A nanobody against a Curvibacter surface-adhesin protein E-like domain

A tyrosine, one residue short of the end of the target chain, offers a broad aromatic face at the tip of a helix. The target is a surface-adhesin protein E-like domain-containing protein from Curvibacter, possibly just one domain of it, and the binder is a nanobody. All structures and outcomes here come from computational prediction, and real binding may differ.

Target sequence: MHLKKICLATVLVAASTGALAEWFKVSEGEADGGYRIYLDPKSVRKTASKAKVWTMTDYTEYQSTPGGVQYKSILAQHEYDCKEGIWRTVLLTAYRQGMLDGRVVHTEKEPSSWAPVIPDTSADVKFKLVCKYL

Starting nanobody: QVQLVESGGGLVQPGGSLRLSCAASGSTFRFPLMGWYRQAPGEQRESVASMRINGRTDYADSVKGRFTISRDNAKNTVALQMNSLKPEDTAVYYCHAVSLRGRSIKDYWGQGTQVTVSS

Numbering runs sequentially along each chain, with no antibody scheme, and every mutation is in the nanobody. At the start, CDR1 residues R30 and P32 rest on target F24, and L33 meets that tyrosine, Y133. CDR2 reaches target P41, K42 and the terminal L134, while CDR3 lies along the helix carrying target V125, K128, L129 and Y133. Each mutant is made from, and compared with, the best so far, the working design.

The first mutant, R30→Y/G102→L, comes out behind in the prediction. Y30 stays on target F24 but trades the arginine's hydrogen bond to the W23 backbone for one to the K25 backbone. In CDR3, L102 reaches target E28, while L100 loses target V125 and R103 loses T121. The new contacts apparently do not pay for the looser hold on the helix.

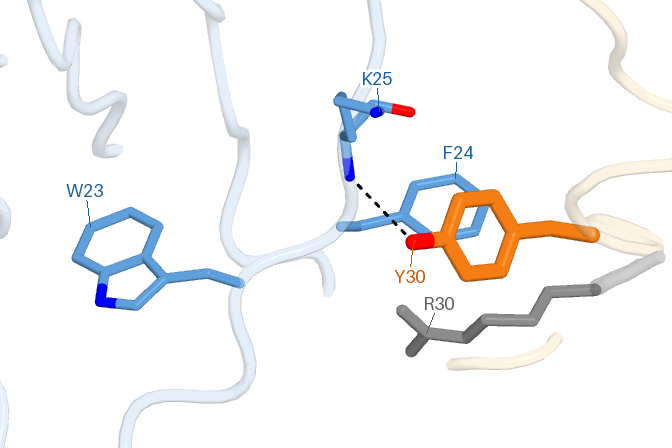
R30→Y beside target W23, F24 and K25, with the old side chain gray, the new one orange and target residues blue. Throughout, dashed lines are the polar contacts of just the one model drawn; the text counts only contacts that most of the models share.

With L33→Y/N54→P, predicted binding is much weaker, and the nanobody cannot be placed reliably. N54 had touched target P41 and K42 and hydrogen-bonded to the P41 backbone. Proline has no donor for such a bond and constrains CDR2, though the larger ring at 33 might also crowd target Y133.

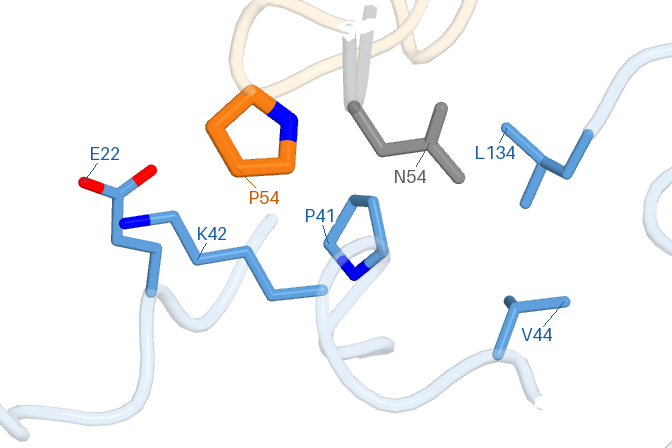
N54→P near target P41, K42 and L134.

L33→E/V98→F/L100→V falls far behind in the prediction and yields no trustworthy complex. L33 and V98 both met target Y133, and L100 bridged target V26 and V125. A charge, a bulkier ring and a shorter branch arrive together on a largely nonpolar surface, and any could be responsible.

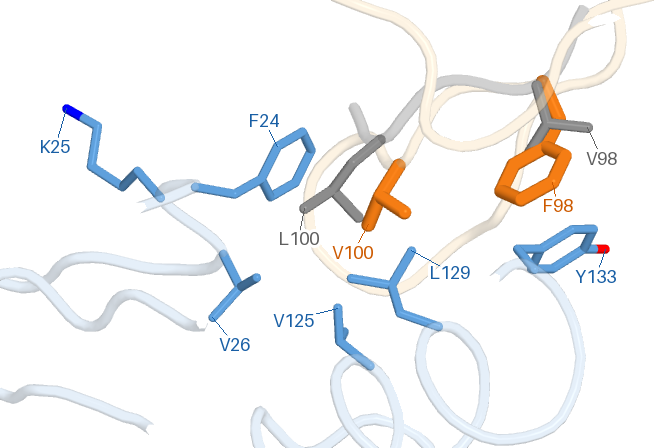
L100→V and V98→F, laid onto the earlier design's pose, near target V26, V125 and Y133.

The modelled interface improves with F29→S/I105→L, which becomes the working design. CDR1 position 29 has no lasting target contact either way, and L105 covers target K128, L129 and Y133 as isoleucine did. R103 even loses target T121, so the contacts do not explain the gain.

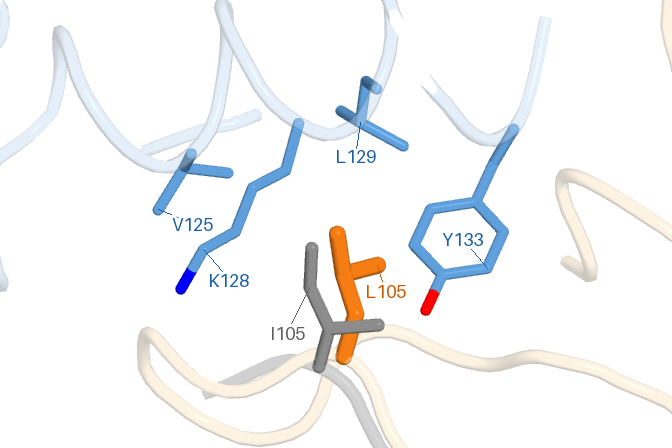
I105→L against target V125, K128, L129 and Y133.

R52→V/R56→F/V98→I makes predicted binding much weaker, leaving the placement uncertain. Both CDR2 arginines had hydrogen-bonded to the backbone of target L134, and V98 touched Y133. Phenylalanine removes the like-charge pairing of R56 with target K46, but neither replacement for arginine has a side-chain donor, which may matter near the chain's terminal carboxylate.

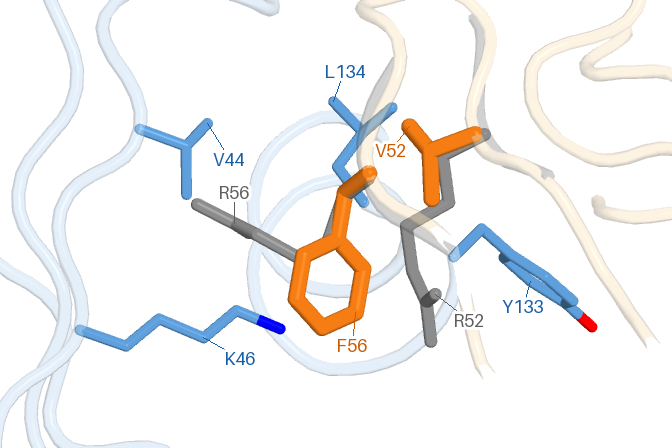
R56→F and R52→V, laid onto the earlier design's pose, near target K46, Y133 and L134.

For P32→F/N54→E/R56→M/L105→W, the modelled interface deteriorates sharply and no dependable arrangement emerges. P32 had rested on target F24 and L129, N54 and R56 supplied hydrogen bonds to the target backbone, and L105 lay along the helix. With all three loops altered, no single cause stands out.

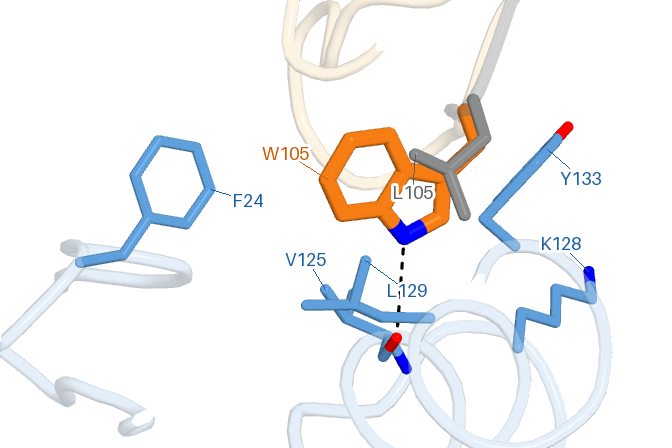
L105→W near target V125, K128, L129 and Y133.

R30→G/L100→I/L105→K comes out far behind, without a credible predicted complex. Glycine removes the side chain that met target W23 and F24, and isoleucine reshapes the contact with target F24, V26 and V125. Lysine puts a positive charge where leucine lay against target K128 and L129, plausibly a poor match.

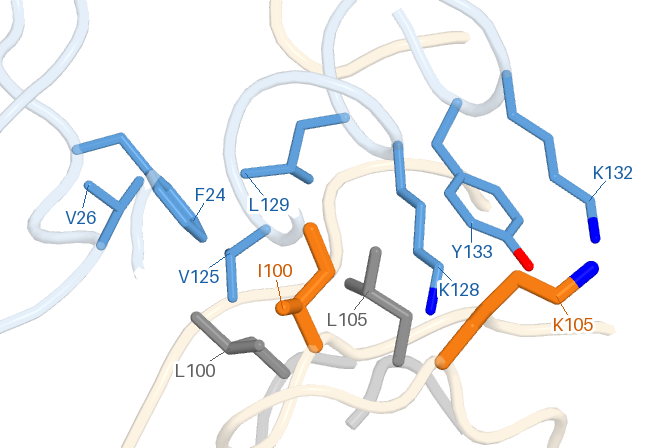
L100→I and L105→K, laid onto the earlier design's pose, near target V26, V125, K128 and L129.

Predicted binding is much weaker for R52→Y/R103→K. Y52 keeps target Y133 but loses L134 and its backbone hydrogen bond. K103 keeps target V125 but loses the bond to the D120 backbone. R30 gains a salt bridge with target E22, and L33 sits closer against Y133, yet these seem not to compensate.

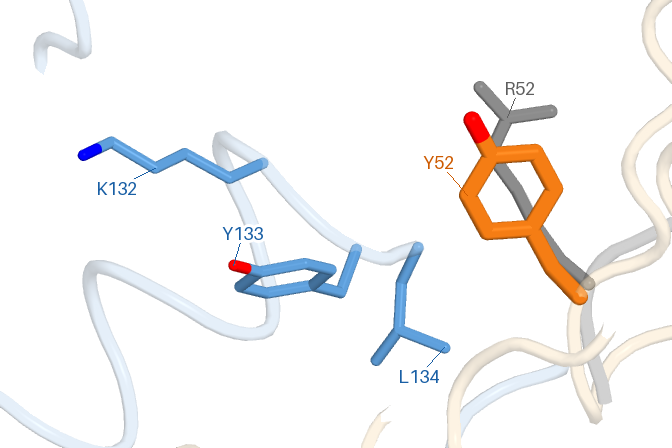
R52→Y beside target K132, Y133 and L134.

R30→E/P32→L/L33→D sets the prediction far back, with no reliable docking. R30 and P32 had shared target F24, and L33 only grazed Y133. Bringing two carboxylates toward those rings is probably costly, and replacing proline may reshape CDR1 as well.

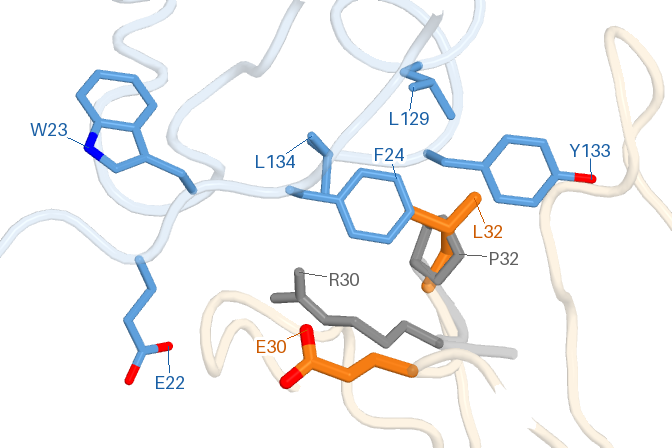
P32→L and R30→E near target W23, F24 and L129.

The modelled interface deteriorates badly with N54→Q/V98→D/L100→E/L105→G, and the nanobody's position is unresolved. Three hydrophobic CDR3 side chains that covered target V26, V125, L129 and Y133 become acidic or vanish, a likely cause. Glutamine also lengthens the amide that bonded to target P41.

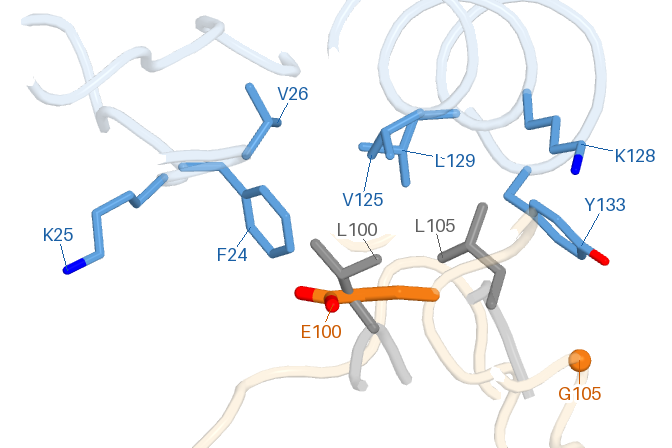
L100→E and L105→G, laid onto the earlier design's pose, near target V26, V125, L129 and Y133.

T28→I/R30→S/R103→L comes out behind in the prediction. Position 28 makes no consistent contact before or after. S30 still touches target F24, and L103 meets target T121 and V125, but the hydrogen bonds to the W23 and D120 backbones are gone, with perhaps too little gained in exchange.

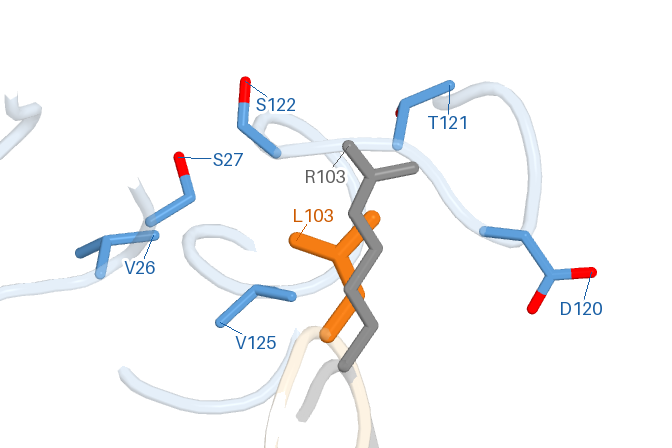
R103→L near target D120, T121 and V125.

With P32→Y/N54→R/L100→V/L105→Y, predicted binding is much weaker and no convincing complex forms. Tyrosines replace smaller residues that both touched target L129, and valine shortens the side chain spanning target V26 and V125. Arginine brings positive charge toward target K42, where N54 sat. Crowding or repulsion could be at work.

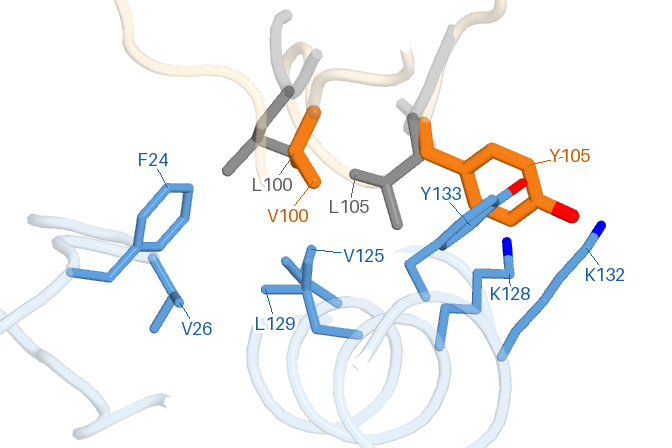
L105→Y and L100→V, laid onto the earlier design's pose, near target V26, V125, L129 and Y133.

R30→V/P32→W/R52→G/R103→N comes out ahead in the prediction and is carried forward. Where proline touched only target F24 and L129, W32 also reaches V26, L39, P41 and L134, spanning a hydrophobic patch between strands and helices. V30 stays on F24. G52 merely brushes target Y133 and L134, while N54 gains L134. N103 leaves target D120 and V125 to touch S27 and hydrogen-bond to the E28 backbone, and L100 also loses V125.

All three arginines' hydrogen bonds are gone, so none is indispensable. The indole is the most tempting explanation, perhaps given room by glycine at 52, but the four mutations cannot be separated.

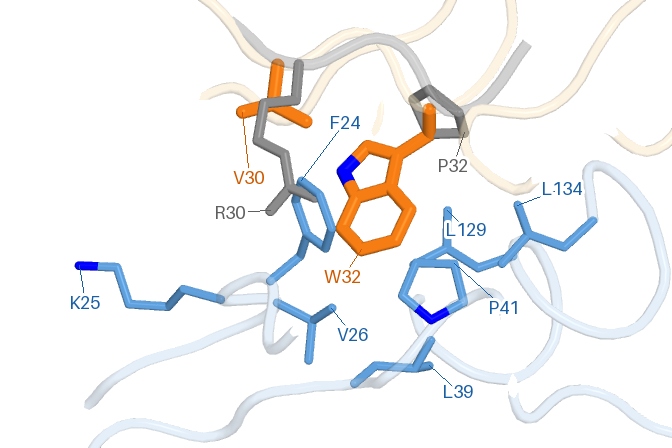
P32→W and R30→V among target F24, V26, L39, P41, L129 and L134.

N54→D/V98→N makes the modelled interface deteriorate severely, leaving no dependable placement. Aspartate has nearly asparagine's shape but lacks the amide donor that presumably served the backbone of target P41, and nearby K42 does not rescue the mutant. Asparagine at 98 also makes a hydrophobic contact with target Y133 polar.

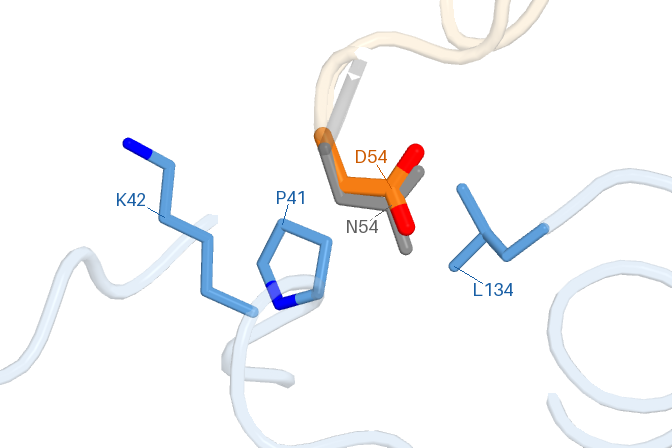
N54→D beside target P41, K42 and L134.

Predicted binding is stronger with L33→A/S99→G/K106→V, the new working design. A33 still touches target Y133, so a methyl group suffices there. CDR3 positions 99 and 106 have no persistent target contact before or after. The loops may settle more easily, but the contacts give no clear reason.

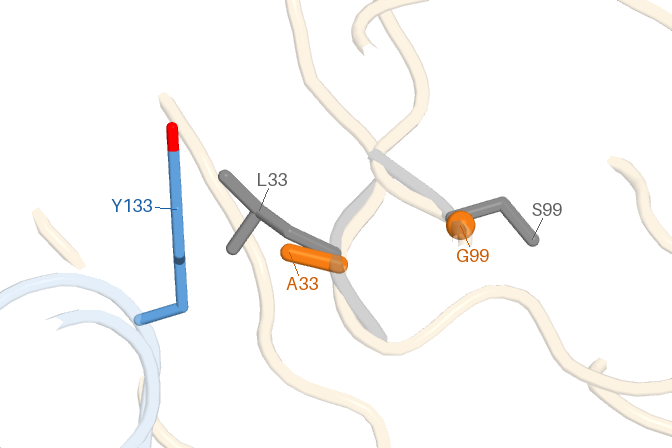
L33→A and S99→G, with target Y133.

A33→M/I53→D/N54→Y/L105→M lands far behind in the prediction, with the complex poorly defined. Aspartate puts a charge where I53 rested on target F24 and P41, and tyrosine removes the amide beside P41. Those look like the harshest changes, although the methionines also alter contacts with target Y133 and with V125, K128 and L129.

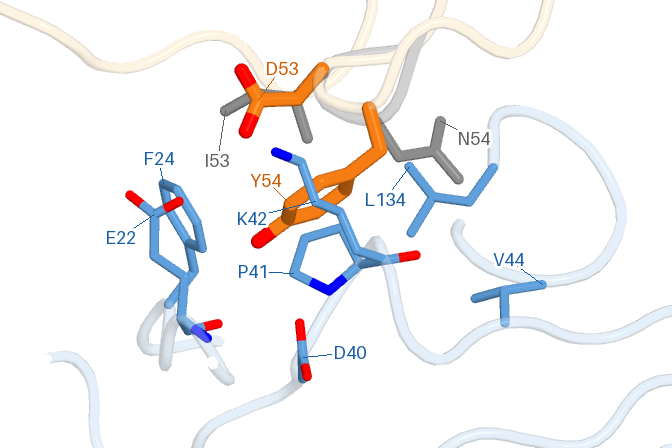
N54→Y and I53→D, laid onto the earlier design's pose, near target F24, P41 and K42.

The modelled interface deteriorates greatly with W32→I/A33→V/D107→L. I32 retains target F24, L129 and L134 but no longer reaches V26, L39 or P41, while V30 loses F24 and N54 loses L134. V33 keeps target Y133, L105 and the new L107 in CDR3 join it there, and L100 gains F24. That extra contact seems a poor substitute for the indole.

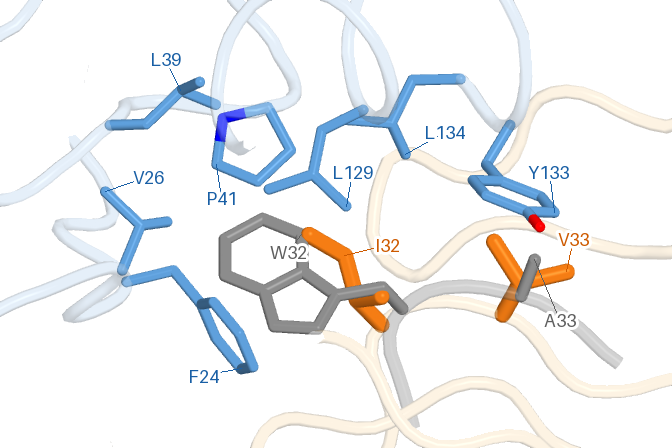
W32→I and A33→V near target F24, V26, L39, P41 and Y133.

V30→S/W32→P/N103→L gives much weaker predicted binding. P32 meets only target F24 and L129, and S30 scarcely reaches F24. L103 moves to target D120, T121, S122 and V125, giving up the E28 hydrogen bond. L100 shifts from target V26 to F24, and L105 from V125 to Y133. Again the setback accompanies loss of tryptophan, which supports its importance without isolating it.

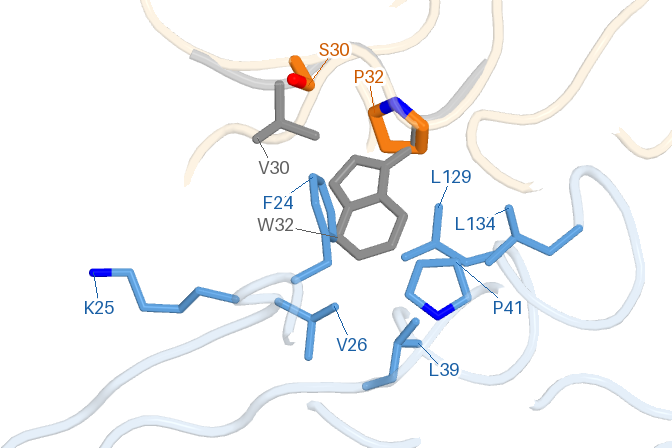
W32→P and V30→S near target F24, V26, L39, P41 and L129.

The best design overall therefore carries F29→S/R30→V/P32→W/L33→A/R52→G/S99→G/R103→N/I105→L/K106→V. It comes out far ahead of the start, with a confidently predicted interface.

Final nanobody: QVQLVESGGGLVQPGGSLRLSCAASGSTSVFWAMGWYRQAPGEQRESVASMGINGRTDYADSVKGRFTISRDNAKNTVALQMNSLKPEDTAVYYCHAVGLRGNSLVDYWGQGTQVTVSS

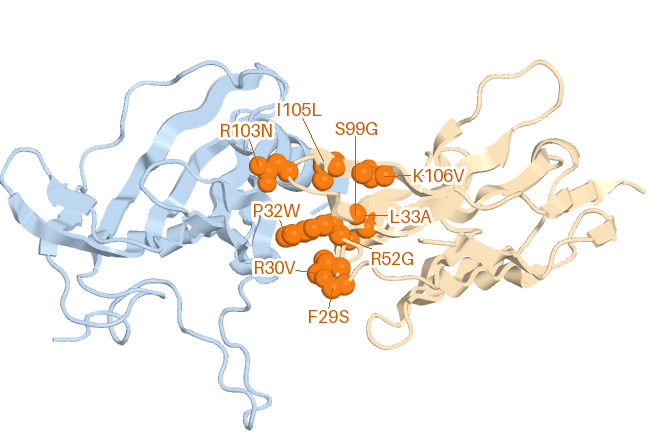
The final complex, target pale blue and nanobody pale orange, with side chains that differ from the start as orange spheres.

For this target, the predictions favor a hydrophobic center with hydrogen bonds to the backbone around it. Tryptophan at nanobody position 32 covers target F24, V26, L39, P41, L129 and L134, flanked by V30 and I53 on F24 and accompanied by glycine at 52. Phenylalanine and tyrosine at 32 appear only in unsuccessful combinations, so aromatic character alone is no guarantee. Target Y133 is served by the small A33 and V98 together with H96, while leucines at 100 and 105 cover target V26 and the helix at V125, K128 and L129.

At the rim, the predictions favor N54 bonding to target P41, N103 to E28 and R56 to L134, despite the nearby target K46. They argue against shrinking W32, replacing N54, or putting charge at 33, 53, 98, 100 or 105. Every mutant changes several residues at once, so these preferences are best supported as a combination.